The target is selenocysteine synthase from Enterococcus hirae.

Target sequence: MLSDKIENCLNRAQILAEKLKKIEQLEVSIEKDYSTVGGGTYPESLLPTYAVTVKSKQCHAEELQRRLRKGIVPVISRVKNERNYLDMRTIFEEELHQVFVSLEKIFCEEIT

Starting antibody Fv, with heavy chain (HC) and light chain (LC) each numbered sequentially: VH: QVQLVQSGAEVKKPGASVKVSCKASGYTWFVQFTHWVRQAPGQGLEWMGRIRMIDGEIKYAPRLQDRVTMTRDTSTSTVYMELSSLRSEDTAVYYCARYVRLRFQPNIALDYWGQGTTVTVSS VL: DVVMTQSPLSLPVTLGQPASISCKSSQSLLNSKGNNLLNWFQQRPGQSPRRLIYKASKRMSGVPDRFSGSGSGTDFTLKISRVEAEDVGVYYCMQSYSSVYTFGQGTRLEIK

All structures and effects on binding described here are computed, with outcomes taken from an interface score and not from experiment.

The first variant carries HC Y27Q, in CDR-H1, and ranks higher than the starting design. HC Tyr27 lies against target Lys22, Ile23 and Glu104 and hydrogen bonds to that glutamate. The glutamine gives up these contacts and rests against target Glu24 instead. A flexible polar side chain may suit this loop better than an aromatic ring, although the contacts alone do not explain the gain. The replacement is carried forward.

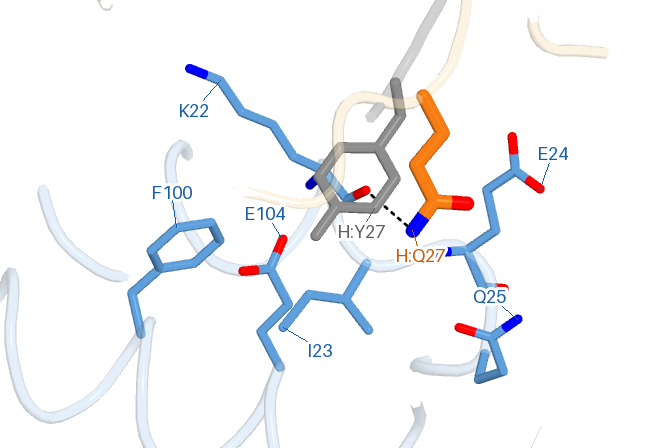
HC Y27Q near target Lys22, Ile23, Glu24 and Glu104, with the old side chain in gray, the new one in orange and target residues in blue. Here and below, any dashes link polar atoms that lie close in one sampled model; the text goes by what most predictions agree on, which may be fewer bonds.

HC Q32L, further along CDR-H1, is predicted to improve binding over the best design so far. The glutamine only grazes target Glu110, whereas leucine lies along the target strand at Cys108, Glu109 and Glu110. Even an acidic stretch offers nonpolar surface, here the cysteine and the methylene groups of the glutamates, and covering it is a likely source of the gain. HC Leu32 is kept alongside HC Gln27.

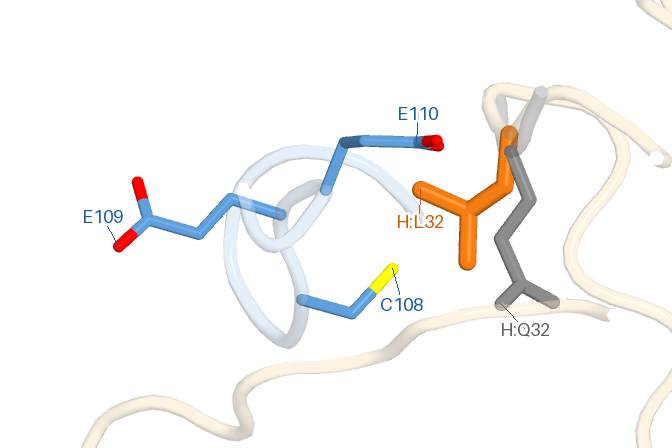
HC Q32L beside target Cys108, Glu109 and Glu110.

At the same position, HC L32P comes out far behind in the prediction. Proline still touches target Glu110 but no longer reaches Cys108 or Glu109. Elsewhere, HC Tyr99 loses its backbone hydrogen bond with target Ile111, while HC Arg101 gains contact with that isoleucine. Proline has a short reach and restricts the backbone, so it probably both uncovers the strand and disturbs how the neighboring loops meet it. Leucine stays.

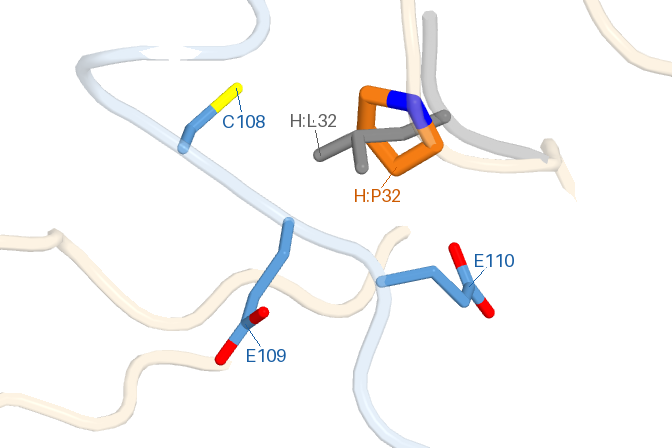
HC L32P with the target strand from Cys108 to Glu110.

The variant with HC F33H, also in CDR-H1, ranks about level with the best design so far. Both residues rest against target Glu110 and hydrogen bond to it through their backbone, and histidine adds a hydrogen bond from its side chain. That bond may only repay the cost of taking a polar ring out of water. HC Phe33 is retained.

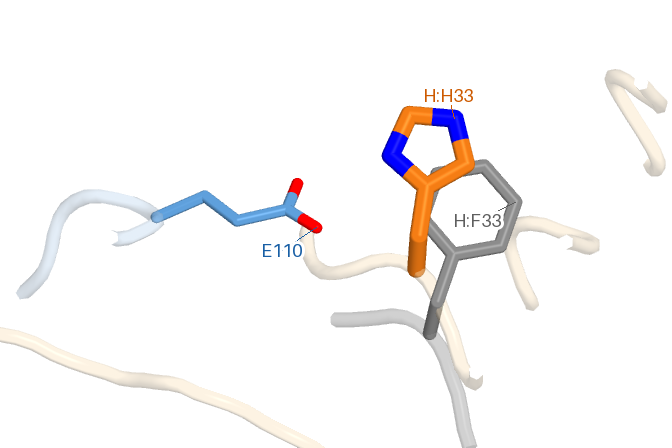
HC F33H next to target Glu110.

HC L32I leaves predicted binding essentially unchanged. Isoleucine covers target Cys108, Glu109 and Glu110, just as leucine does. Taken with the glutamine and proline results, this suggests that the position favors a nonpolar side chain able to span the strand, and that the site of branching matters little. The design continues with leucine.

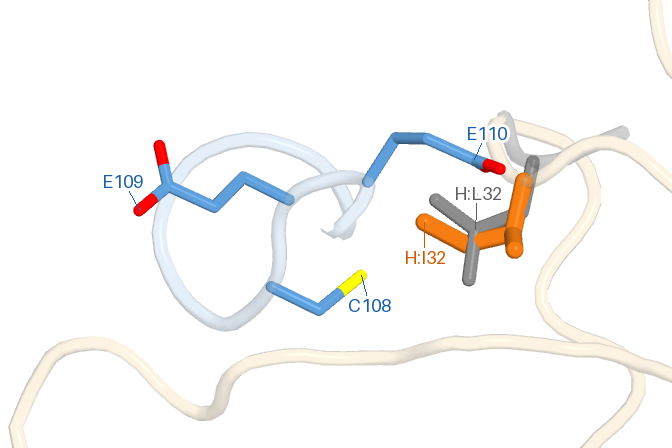
HC L32I alongside target Cys108, Glu109 and Glu110.

With HC W29Y in CDR-H1, the variant is neither superior nor inferior by the score. Tryptophan leans on target Glu104 and Cys108, and its backbone hydrogen bonds to Glu104. Tyrosine preserves that bond and the cysteine contact, but the smaller ring no longer lies against the glutamate. Meanwhile, HC Gln27 gains a hydrogen bond to the backbone of target Lys22, which may offset the loss. HC Trp29 remains.

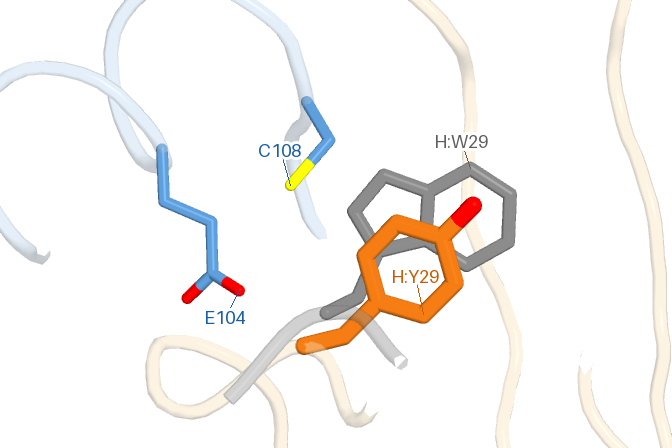
HC W29Y with target Glu104 and Cys108.

In CDR-H3, HC L110F comes out about even with the best design so far. Leucine makes only glancing contact with target Ile111, and the larger phenylalanine does no more. The added bulk appears to bury no useful target surface, and the replacement is not kept.

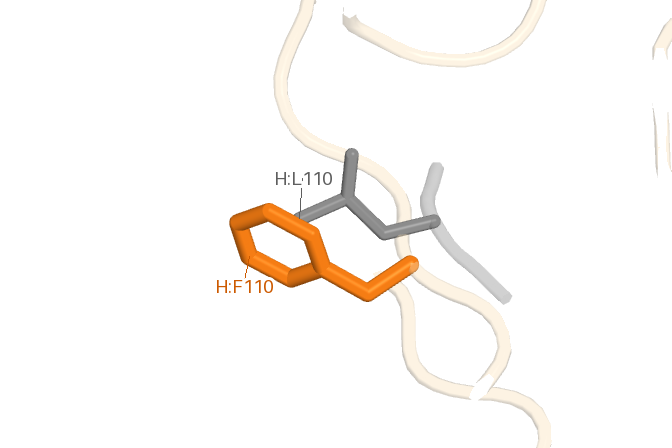
HC L110F, with no target residue close enough to be drawn.

LC S96Y, in CDR-L3, is predicted to impair binding severely. The serine sits against Thr112, the last residue of the target sequence, and hydrogen bonds to its backbone. With tyrosine, the complex cannot be modelled in any reliable arrangement, so there are no new contacts to compare. A plausible reading is that the ring does not fit where the small serine sits, and that its hydroxyl lies too far out to make the same bond. LC Ser96 stays.

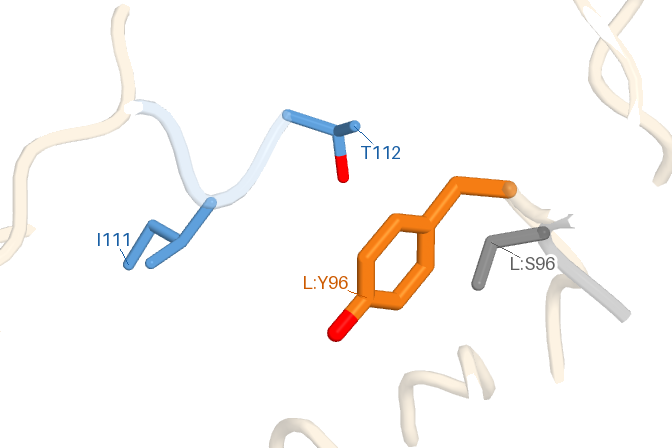
LC S96Y near target Ile111 and Thr112.

The CDR-H3 replacement HC F104I makes no clear difference to the ranking. Isoleucine meets the same target residues as phenylalanine: Gln58, Cys59, Arg67, Ile106 and Phe107. Next door, HC Arg103 loses its hydrogen bond to the backbone of target Ile106 and its salt bridge with target Glu109, but gains contact with target Cys108. HC Phe30 also picks up target Lys22, and HC Ile54 picks up target Phe100. These shifts seem to balance, suggesting that the patch accepts an aliphatic side chain as well as an aromatic one. HC Phe104 is retained.

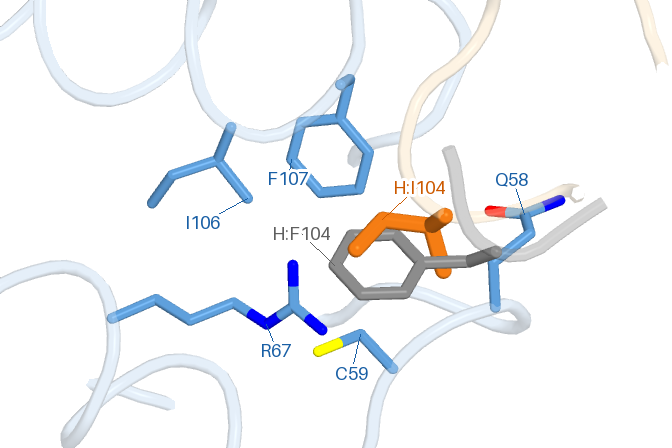
HC F104I among target Gln58, Cys59, Arg67, Ile106 and Phe107.

A variant with LC L37V, in CDR-L1, roughly ties with the best design so far. Leucine and valine each just brush target Thr112, so shortening the side chain removes little from the interface. The replacement is not carried forward.

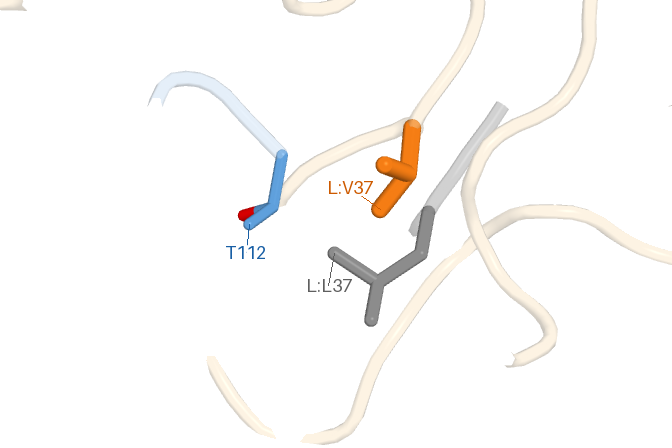
LC L37V and target Thr112.

Back in CDR-H1, HC F30Y has no appreciable effect on predicted binding. Either ring lies against target Phe100, and the backbone hydrogen bond to target Glu104 persists. The added hydroxyl finds no partner on the target, which fits the flat result. HC Phe30 stays.

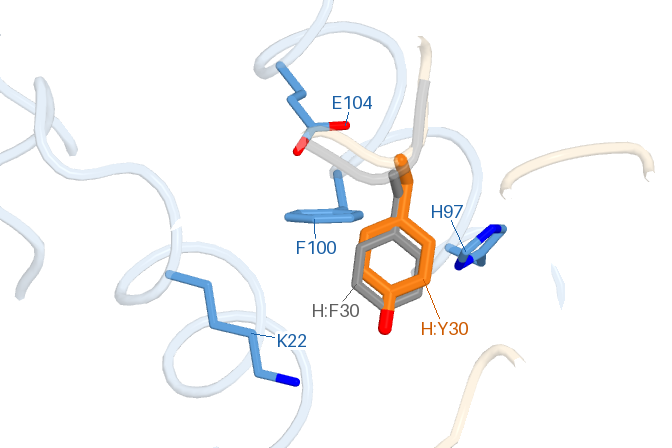
HC F30Y with target Lys22, His97, Phe100 and Glu104.

The framework replacement LC Y54L ranks about the same as the best design so far. Tyrosine touches target Ile111, while leucine has no consistent contact with the target, and LC Met60 also loses touch with Ile111. These light-chain contacts therefore appear to contribute little. The design keeps LC Tyr54.

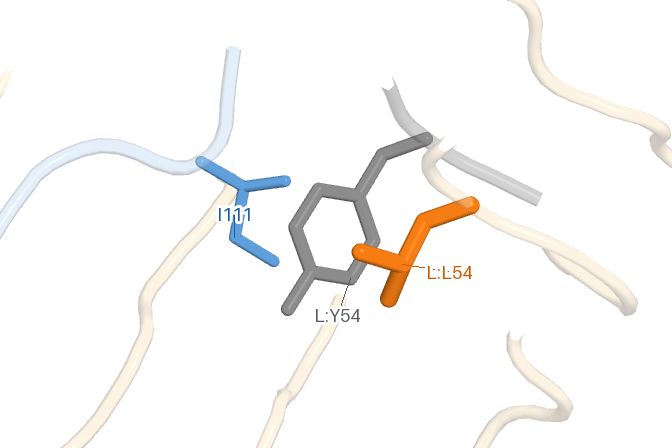
LC Y54L beside target Ile111.

HC F30A comes out level in the prediction. Removing the ring ends the contact with target Phe100, but alanine still makes the backbone hydrogen bond to target Glu104. The aromatic contact seems dispensable, and whatever this position contributes may come mainly through its backbone. Alanine is not adopted.

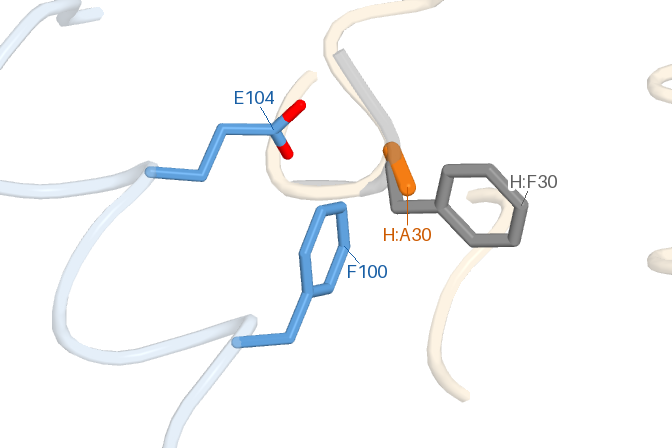
HC F30A near target Phe100 and Glu104.

By the score, HC F30H is on a par with the best design so far. Histidine maintains both the contact with target Phe100 and the backbone bond to target Glu104. Phenylalanine, tyrosine, alanine and histidine all share that bond and all rank alike, which supports the view that the side chain matters little here. Phenylalanine remains in place.

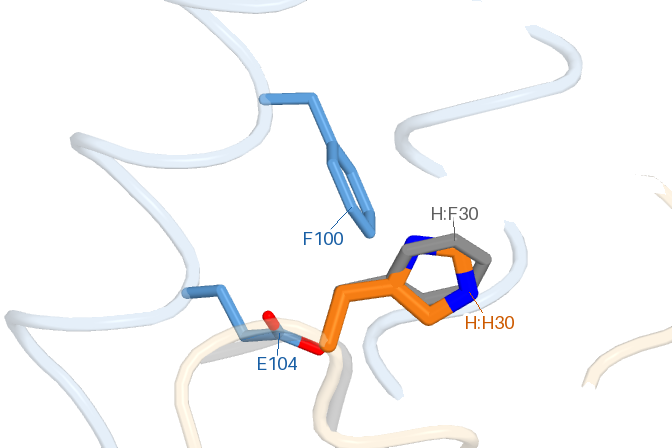
HC F30H with target Phe100 and Glu104.

HC R101K, in CDR-H3, comes out ahead in the prediction. Arginine lies against target Glu109, pairs with it backbone to backbone and forms a salt bridge with it. Lysine keeps the contact and the backbone hydrogen bond but lacks the salt bridge. The contacts do not explain the gain, though they suggest that this charge pair is not essential. HC Lys101 joins the best design so far.

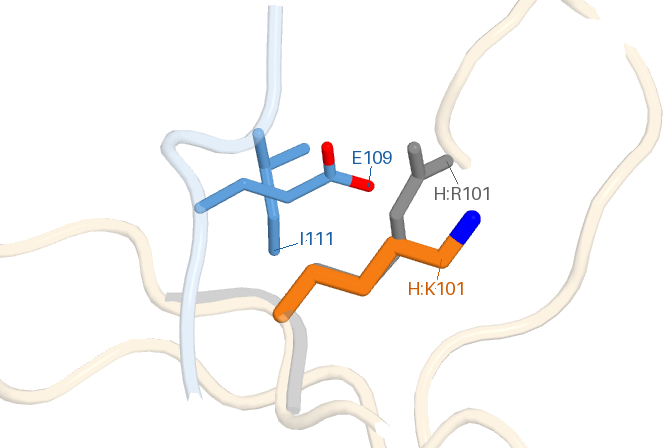
HC R101K beside target Glu109 and Ile111.

On that background, HC F104R is inferior by the score. Phenylalanine nestles among target Gln58, Cys59, Arg67, Ile106 and Phe107. Arginine leaves this patch and forms a salt bridge with target Glu24, while HC Tyr99 no longer rests against target Ile111. A positive charge is probably a poor match for a partly nonpolar site that already holds target Arg67, and the new salt bridge apparently does not make up for the lost packing. HC Phe104 is kept.

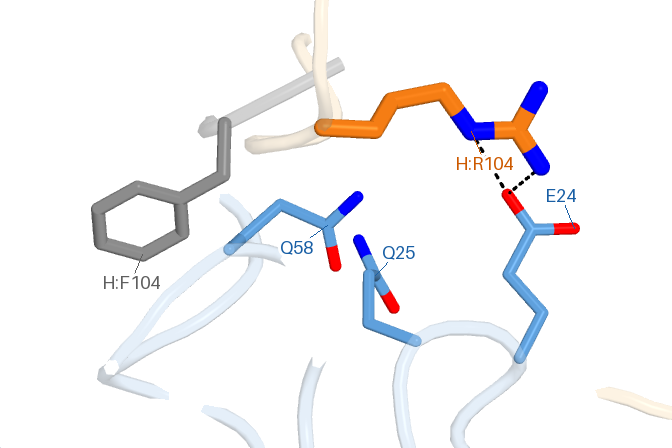
HC F104R, with the old binder laid onto the new pose and target Glu24, Gln25 and Gln58 drawn.

The best design overall combines HC Y27Q, HC Q32L and HC R101K. It ranks far higher than the starting design, and its interface is predicted with moderate confidence.

Final sequence: VH: QVQLVQSGAEVKKPGASVKVSCKASGQTWFVLFTHWVRQAPGQGLEWMGRIRMIDGEIKYAPRLQDRVTMTRDTSTSTVYMELSSLRSEDTAVYYCARYVKLRFQPNIALDYWGQGTTVTVSS VL: DVVMTQSPLSLPVTLGQPASISCKSSQSLLNSKGNNLLNWFQQRPGQSPRRLIYKASKRMSGVPDRFSGSGSGTDFTLKISRVEAEDVGVYYCMQSYSSVYTFGQGTRLEIK

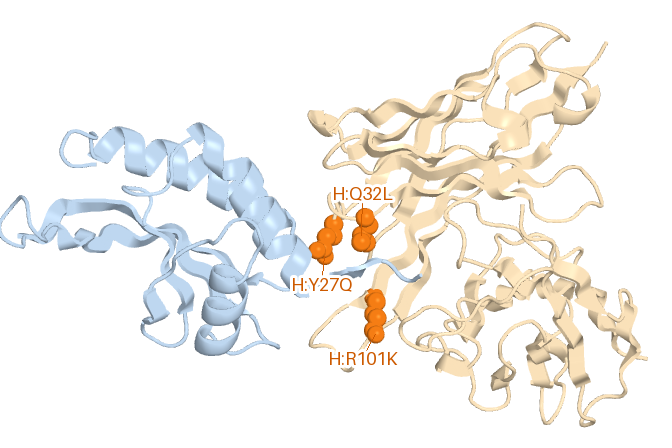
The whole final complex, with the target in pale blue, the binder in pale orange and the side chains that differ from the start as orange spheres.

The predictions favor a binder that follows the target from Glu104 to Thr112 with a mix of backbone hydrogen bonds and nonpolar packing. The backbones of HC Trp29, Phe30 and Val31 bond to target Glu104, and HC Phe33 and His35 bond to target Glu110. In CDR-H3, HC Tyr99, Lys101 and Arg103 pair backbone to backbone with target Ile111, Glu109 and Phe107, respectively.

Among side chains, the predictions favor leucine or isoleucine at HC 32 to cover target Cys108 to Glu110, and a hydrophobic residue such as phenylalanine or isoleucine at HC 104 for the patch around target Ile106 and Phe107. They prefer glutamine to tyrosine at HC 27 and lysine to arginine at HC 101, for less evident reasons, and the small serine at LC 96 beside target Thr112. HC 29, 30, 33 and 110 and LC 37 and 54 tolerate the replacements tried without gaining from them, and an extra hydrogen bond or salt bridge does not by itself improve predicted binding. The choices to avoid are proline at HC 32, a bulky ring at LC 96 and a positive charge at HC 104.